Biochemist: The target is oxidized purine nucleoside triphosphate hydrolase: MLLVPLLPRKLLTLAFIVRDGIATNGRGKQVLLGMKKRGFGMGKWNGFGGKVEASDISIVAAAAREVREEANVIVKAEDLQSRGTLLFSFEGGKEVMEVHVFLTQQFSGEPSESDEMKPQWYDTTDIPFKSMWADDSFWLPHVLSGMSVHGHFHFAADEDTLLDHELQVSPAAED

The starting minibinder is: MSLDEEVAELVKEMKSASQVFYFLEELGEEMPLEELMEVVKKALPRLPEEKMKRLFEIGSFYYEVQKEAQARQ

Predicted starting complex, target first:
Amino acid sequence: MLLVPLLPRKLLTLAFIVRDGIATNGRGKQVLLGMKKRGFGMGKWNGFGGKVEASDISIVAAAAREVREEANVIVKAEDLQSRGTLLFSFEGGKEVMEVHVFLTQQFSGEPSESDEMKPQWYDTTDIPFKSMWADDSFWLPHVLSGMSVHGHFHFAADEDTLLDHELQVSPAAED
Amino acid sequence: MSLDEEVAELVKEMKSASQVFYFLEELGEEMPLEELMEVVKKALPRLPEEKMKRLFEIGSFYYEVQKEAQARQ
């Protein structure tokens, strides 16, 4: 059993936008990812999200705000489906990242580049895991297939080496 | 100690890509982008291979992002 460090938790959101495939074969689903242009995780592809701020009225509202800021698309908080919570810890870290994961197929506007992210659609069968955080391949496919995830991933201080993890996968809860 | 020597000594102690990136942001507030890249270039051969590769990759990425941002203005 991987113990969670007794440290302050930082609340973050992570949202994935999915659409029916319009690709060359016209089948399957696509997920919108962004290449992080600066800061923590720069150079890696990820969903859209960030810190929950004091001015956010809820965690899900923060998720909607981050999507608008980072990908320039509008997602209503009510259309974001919770897909679980992931904890991240790092050797020598002073906090545990508590990431609330969301999924939606409902959005408006055209994804476009922001100061933080460069959006791109990927076929869900061709996700660029080698250019993503080392944990993503363990849980993202489950989320994209309609499951919820709960877990903890522990990284070395280098941000690249995944040292240990625990993951539980369950059916997505209905409201 | 020259600036490139100081940069190399500091980068040797950095454990993650994020630390290197934030360091370049701080330095970028003190000098023009091209001057910063020359300092990085001179620091590279002073580092062990692992640290050299990290600084090169992060420095190259930082440069591309900054050049793109300048072109968009």
């Amino acid at each position: 059993m991987l113990l969670v460090p007794l440290l302050p938790r930082k609340l973050l959101t992570l949202a994935f936008i999915v659409r029916d495939g319009i690709a060359t074969n016209g089948r399957g689903k696509q997920v919108l990812l962004g290449m992080k242009k600066r800061g923590f995780g720069m150079g890696k592809w990820n969903g859209f999200g960030g810190k929950v701020e004091a001015s956010d009225i809820s965690i899900v509202a923060a998720a909607a705000r981050e999507v608008r800021e980072e990908a320039n698309v509008i997602v209503k908080a009510e259309d974001l489906q919770s897909r679980g919570t992931l904890l991240f810890s790092f050797e020598g870290g002073k906090e545990v990242m508590e990431v609330h994961v969301f999924l939606t197929q409902q959005f408006s506007g055209e994804p476009s580049e922001s100061d933080e992210m460069k959006p791109q659609w990927y076929d869900t069968t061709d996700i660029p895991f080698k250019s993503m955080w080392a944990d993503d391949s363990f849980w993202l496919p489950h989320v994209l297939s309609g499951m919820s995830v709960h877990g903890h991933f522990h990284f070395a201080a280098d941000e690249d080496t995944l040292l240990d993890h625990e993951l539980q996968v369950s059916p997505a809860a209905e409201d | 100690m020259s600036l490139d020597e100081e940069v190399a000594e500091l980068v040797k102690e950095m454990k993650s890509a994020s630390q290197v990136f934030y360091f370049l942001e701080e330095l970028g507030e003190e000098m023009p982008l091209e001057e910063l890249m020359e300092v990085v270039k001179k620091a590279l051969p002073r580092l062990p291979e692992e640290k050299m590769k990290r600084l090169f990759e992060i420095g190259s990425f930082y440069y591309e992002v900054q050049k793109e941002a300048q072109a968009r203005q």

Structural biologist: All structures and binding outcomes here are computed, with no experiment behind them.

Biochemist: Which way does the binder replacement Y22W shift affinity?

Structural biologist: Downward, by prediction. Y22, in helix 2, rests on target G39 and hydrogen-bonds to the target's F40 backbone. Tryptophan gives no reliable pose, perhaps because it is bulkier and lacks the hydroxyl.

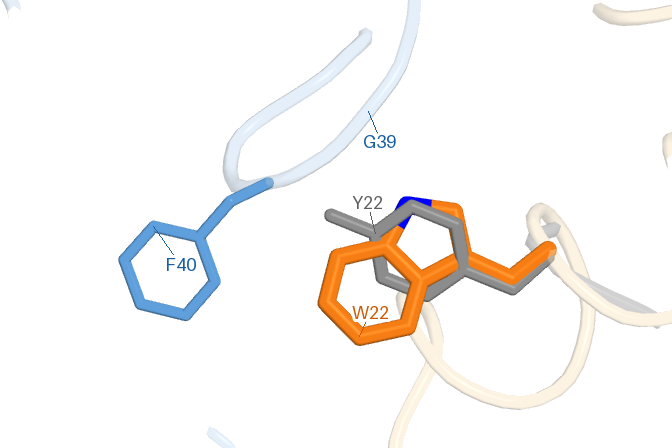
Y22W overlaid on the earlier pose near target G39 and F40, with the old side chain gray, the new orange and target residues blue. Here and below, any dashes link polar atoms that lie close in one sampled model; the text goes by what most predictions agree on, which may be fewer bonds.

Biochemist: Will A17K let the binder engage more strongly?

Structural biologist: Yes, far more strongly in the model, making this the incumbent. Alanine in helix 2 only grazes target D158 and E159, whereas lysine forms a salt bridge with target D160. Positive charge beside this acidic loop apparently outweighs repulsion from target K44.

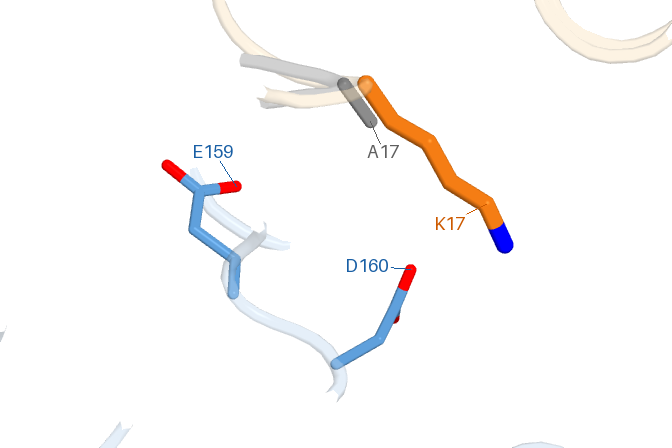
A17K with target E159 and D160.

Biochemist: How does F61Q look for binding?

Structural biologist: Very poor; predicted binding deteriorates sharply. The ring on helix 4 lies against target M35, K37, M42 and G43. Glutamine merely brushes the last two, and binder I58 loses its packing against target M42. This patch seems to need a broad nonpolar face.

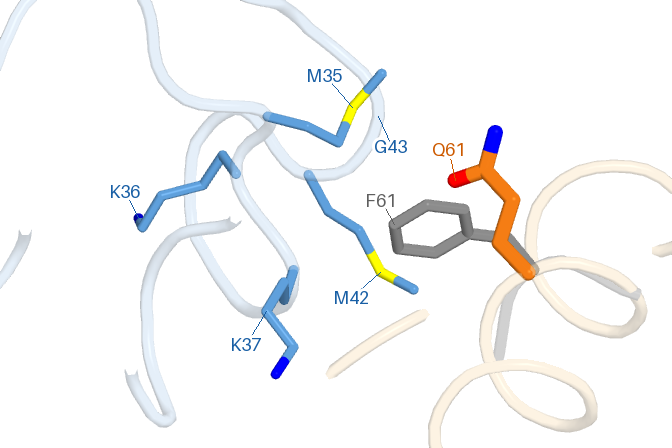
F61Q with target M35, K37, M42 and G43.

Biochemist: Briefly, how does S16Y change binding?

Structural biologist: It severely erodes predicted binding. The loop serine sits against target D158 and E159. Tyrosine hydrogen-bonds to the backbone of target E91 and G93, and binder E25 gains a salt bridge with target R38. However, packing on target D158 disappears, as does that of binder K15 on target A157. The ring may unseat the loop.

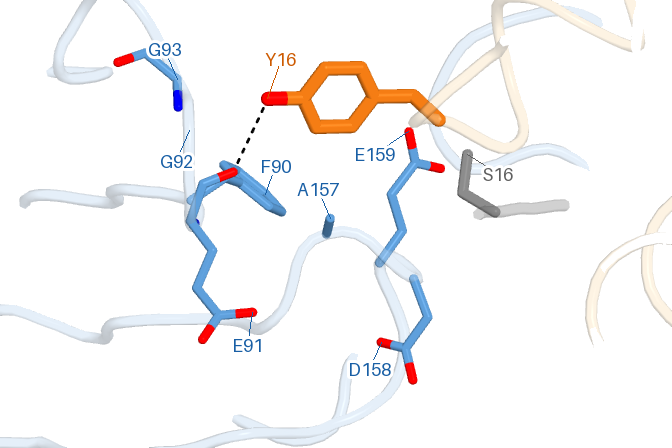
S16Y with target E91, G93 and A157 to E159.

Biochemist: Does E25I cost us anything?

Structural biologist: Yes, a large loss is predicted, with no dependable pose. E25, in helix 2, hardly touches target R38, so its contacts explain little. Negative charge near that arginine may matter.

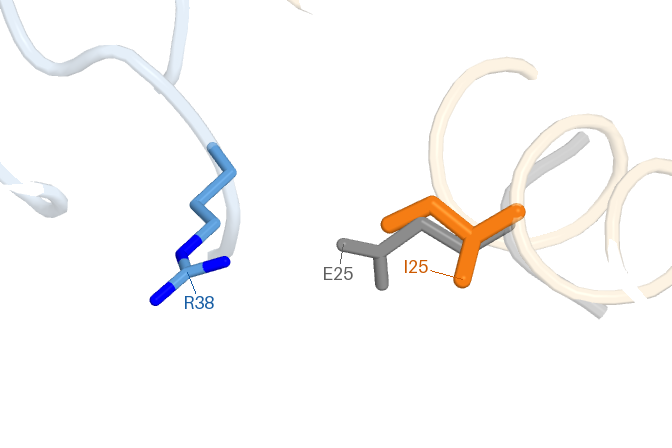
E25I with target R38.

Biochemist: Is F21T a help, a hindrance or neither?

Structural biologist: A predicted help, and it joins A17K in the incumbent. This helix 2 position keeps target G39 and M42 but releases R38. Binder S18 gains a backbone hydrogen bond to target E159, and binder E25 bonds to the target's G39 backbone. Less bulk may let the helix settle better, although binder Y22 loses its hydrogen bond and binder I58 its packing.

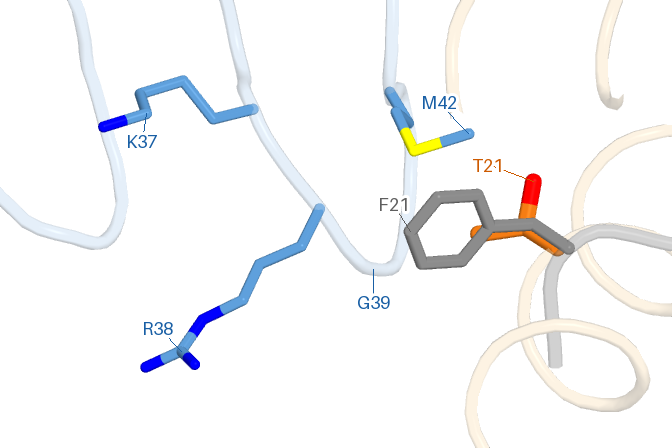
F21T with target R38, G39 and M42.

Biochemist: In which direction does I58V move affinity?

Structural biologist: Neither; expected affinity is about the same, so I58 stays. Both side chains on helix 4 only skim target M42, and the loss of packing between binder F61 and target K37 appears tolerable.

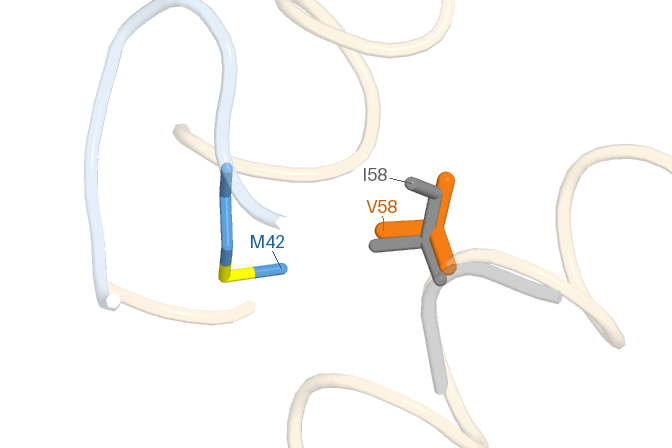
I58V with target M42.

Biochemist: Will F56Y strengthen engagement?

Structural biologist: No, it is predicted to bind about as strongly, and F56 stays. Neither ring at this helix 4 position makes lasting contact with the target, so the hydroxyl presumably has little to offer.

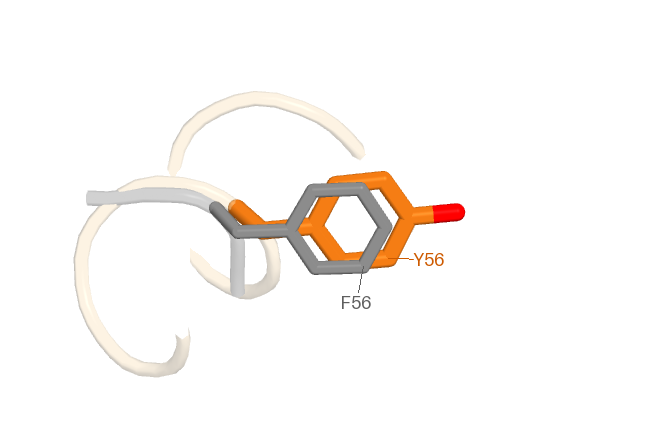
F56Y, with no target residue close enough to draw.

Biochemist: How does the S18N trial look?

Structural biologist: Poor, with much weaker predicted binding. S18, in helix 2, hydrogen-bonds to target E159 through both backbone and side chain. Asparagine is also polar, but yields no convincing pose, suggesting that serine's size and geometry matter.

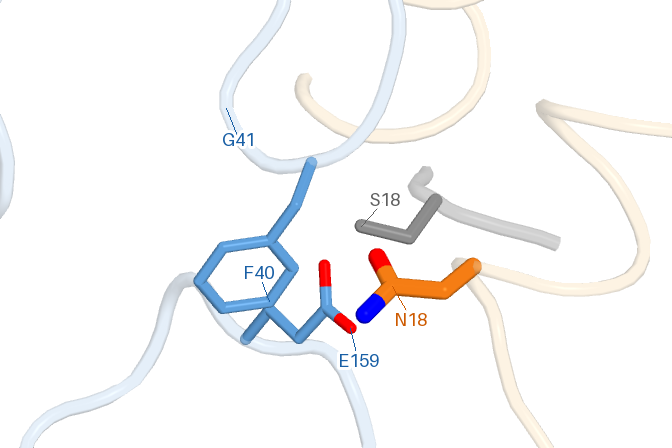
S18N overlaid on the earlier pose near target F40, G41 and E159.

Biochemist: What does T21A do to binding?

Structural biologist: It boosts predicted binding and enters the incumbent. Alanine gives up target G39 but keeps M42. Binder S18 now nestles against target F40 and bonds to the target's G41 backbone, while binder Y22 regains its bond to the target's F40 backbone. Shrinking position 21 again seems to help its neighbours reach that loop.

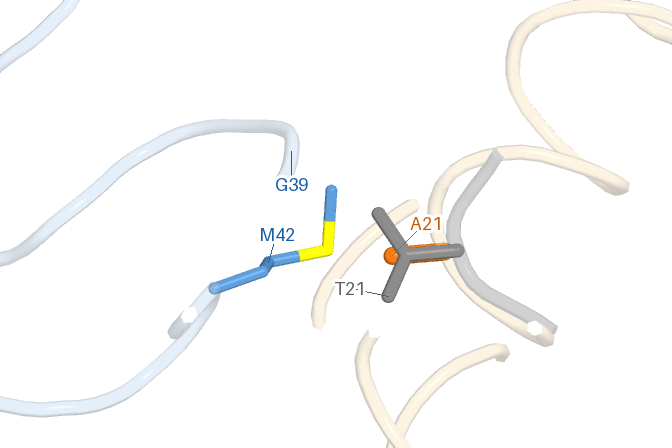
T21A with target G39 and M42.

Biochemist: Is there any cost to K17R?

Structural biologist: No, modelled binding holds, though without a gain K17 stays. Arginine trades the salt bridge with target D160 for a hydrogen bond to the target's M42 backbone, while binder E25 stops packing on that methionine. The shared positive charge may matter more than a particular partner.

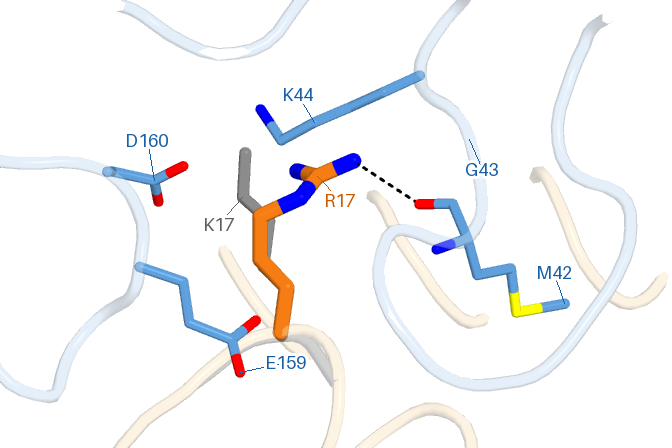
K17R with target M42, K44 and D160.

Biochemist: What is your verdict on E68W?

Structural biologist: A hindrance, by prediction. E68, in helix 4, lies near the like-charged target E113, and tryptophan packs against that residue instead. Binder E25 loses its packing on target M42, but that is harmless with K17R, so the contacts leave the decline unexplained.

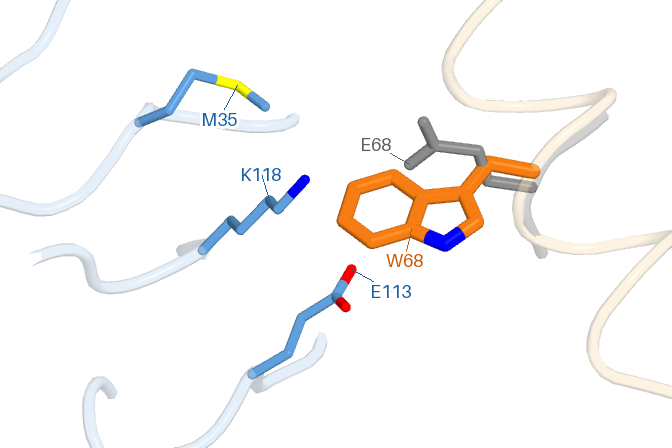
E68W with target M35, E113 and K118.

Biochemist: Which way does E68Y take affinity?

Structural biologist: Downward; computed affinity drops. Tyrosine also leans on target E113, and binder E25 again loses target M42. The salt bridge from binder R72 to target E113 goes too. An aromatic ring may simply suit these charged surroundings poorly.

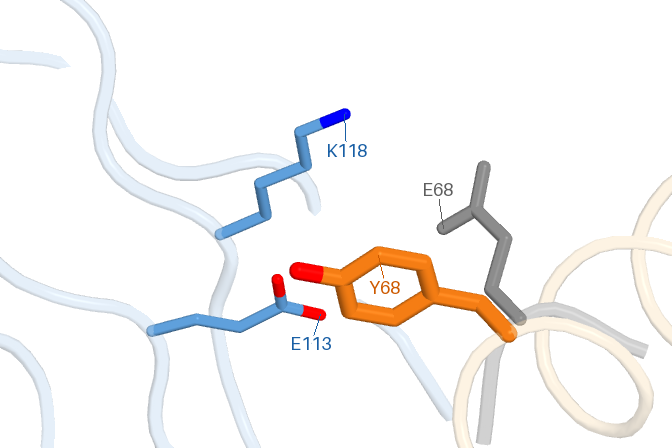
E68Y with target E113 and K118.

Biochemist: Will S18G make the binder hold more strongly?

Structural biologist: No, far less strongly in the prediction, with no trustworthy pose. Serine engages target F40, G41 and E159. Glycine removes the hydroxyl and may also loosen the helix.

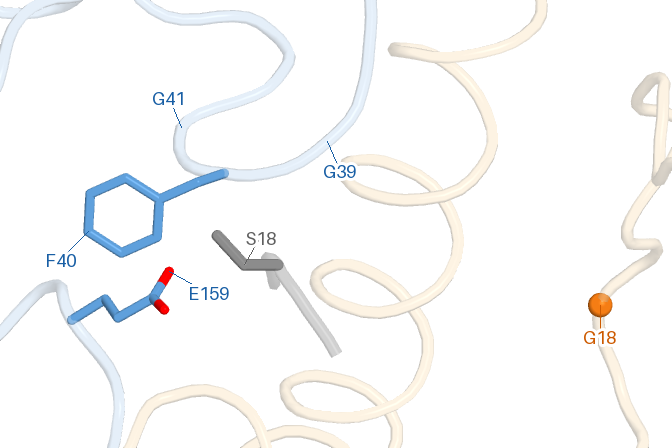
S18G overlaid on the earlier pose near target F40, G41 and E159.

Biochemist: How does F61Q look on the present incumbent?

Structural biologist: Poor; modelled binding deteriorates. Broad packing again dwindles to light contact with target M42 and G43. Binder Y62 picks up target M42 as binder E25 loses it, which apparently cannot make up for the ring.

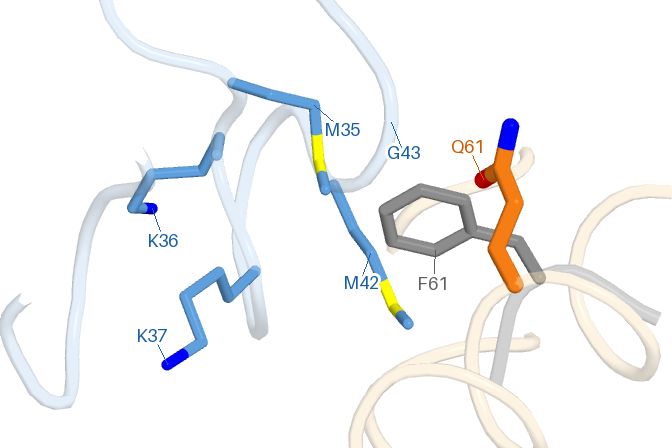
F61Q with target M35, K37, M42 and G43.

Biochemist: How does S18K affect binding?

Structural biologist: It greatly erodes expected binding, leaving the pose uncertain. Lysine could in principle pair with target E159, but is probably too long for serine's place beside target F40 and G41.

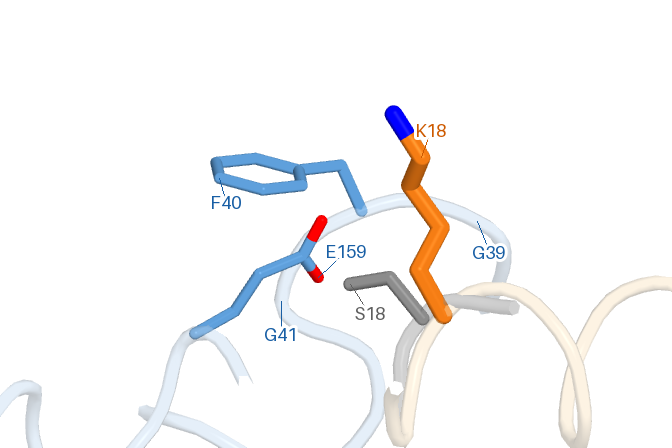
S18K with target F40, G41 and E159.

Biochemist: Do we give up anything with S18R?

Structural biologist: Yes, much of the predicted binding, and no clear pose emerges. Arginine offers hydrogen-bond donors, but presumably cannot reproduce serine's short links to target G41 and E159.

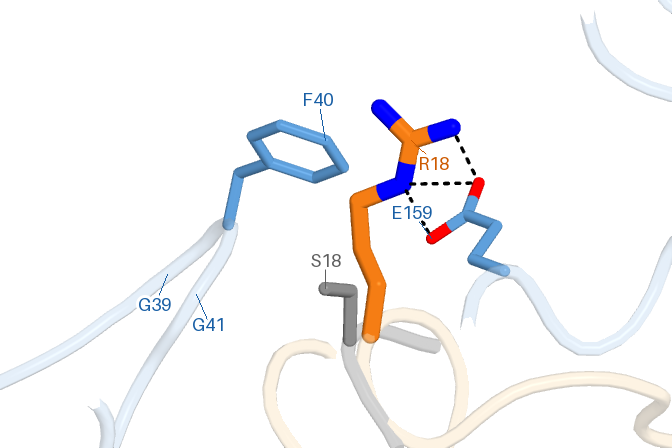
S18R with target F40, G41 and E159.

Biochemist: Does S16K help, hinder or do neither?

Structural biologist: It is predicted to hinder badly. Serine fits against target D158 and E159 and hydrogen-bonds to the latter. Lysine gives no settled pose despite its complementary charge; as with tyrosine, size is a plausible obstacle.

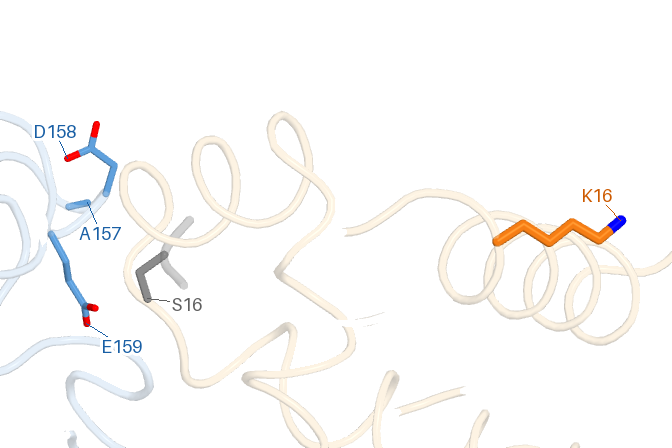
S16K overlaid on the earlier pose near target A157, D158 and E159.

Biochemist: Which design ranks best overall?

Structural biologist: A17K+F21A, which has a confidently modelled interface and is predicted to bind far better than the start: MSLDEEVAELVKEMKSKSQVAYFLEELGEEMPLEELMEVVKKALPRLPEEKMKRLFEIGSFYYEVQKEAQARQ

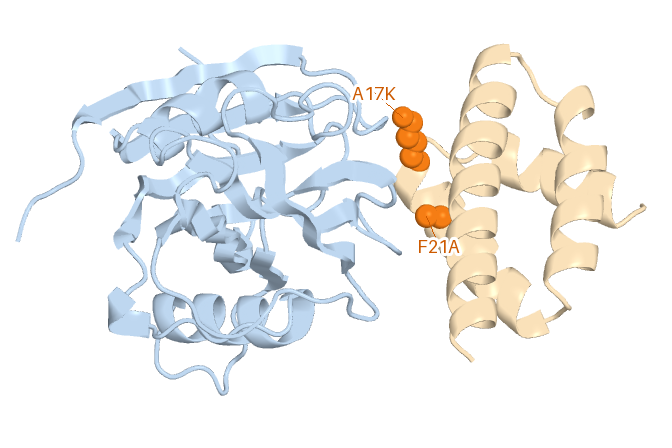
The final complex, with the target pale blue, the binder pale orange and side chains differing from the start as orange spheres.

Biochemist: What does this target want from a binder?

Structural biologist: The predictions favor engaging two target stretches, M35 to G43 and the acidic loop from A157 to D160. Binder S18 links them, with a small serine at 16 and a positive side chain at 17 beside the acidic loop. On the binder they also favor alanine at 21, tyrosine at 22 and glutamate at 25 along the target's R38 to M42 loop, and phenylalanine at 61 against the target's methionines.

Conservative replacements at binder positions 56 and 58 make little predicted difference. Avoid bulk at 16 and 21, replacing serine at 18, glutamine at 61 and aromatics at 68. Opposite charge appears to help only where the side chain has room.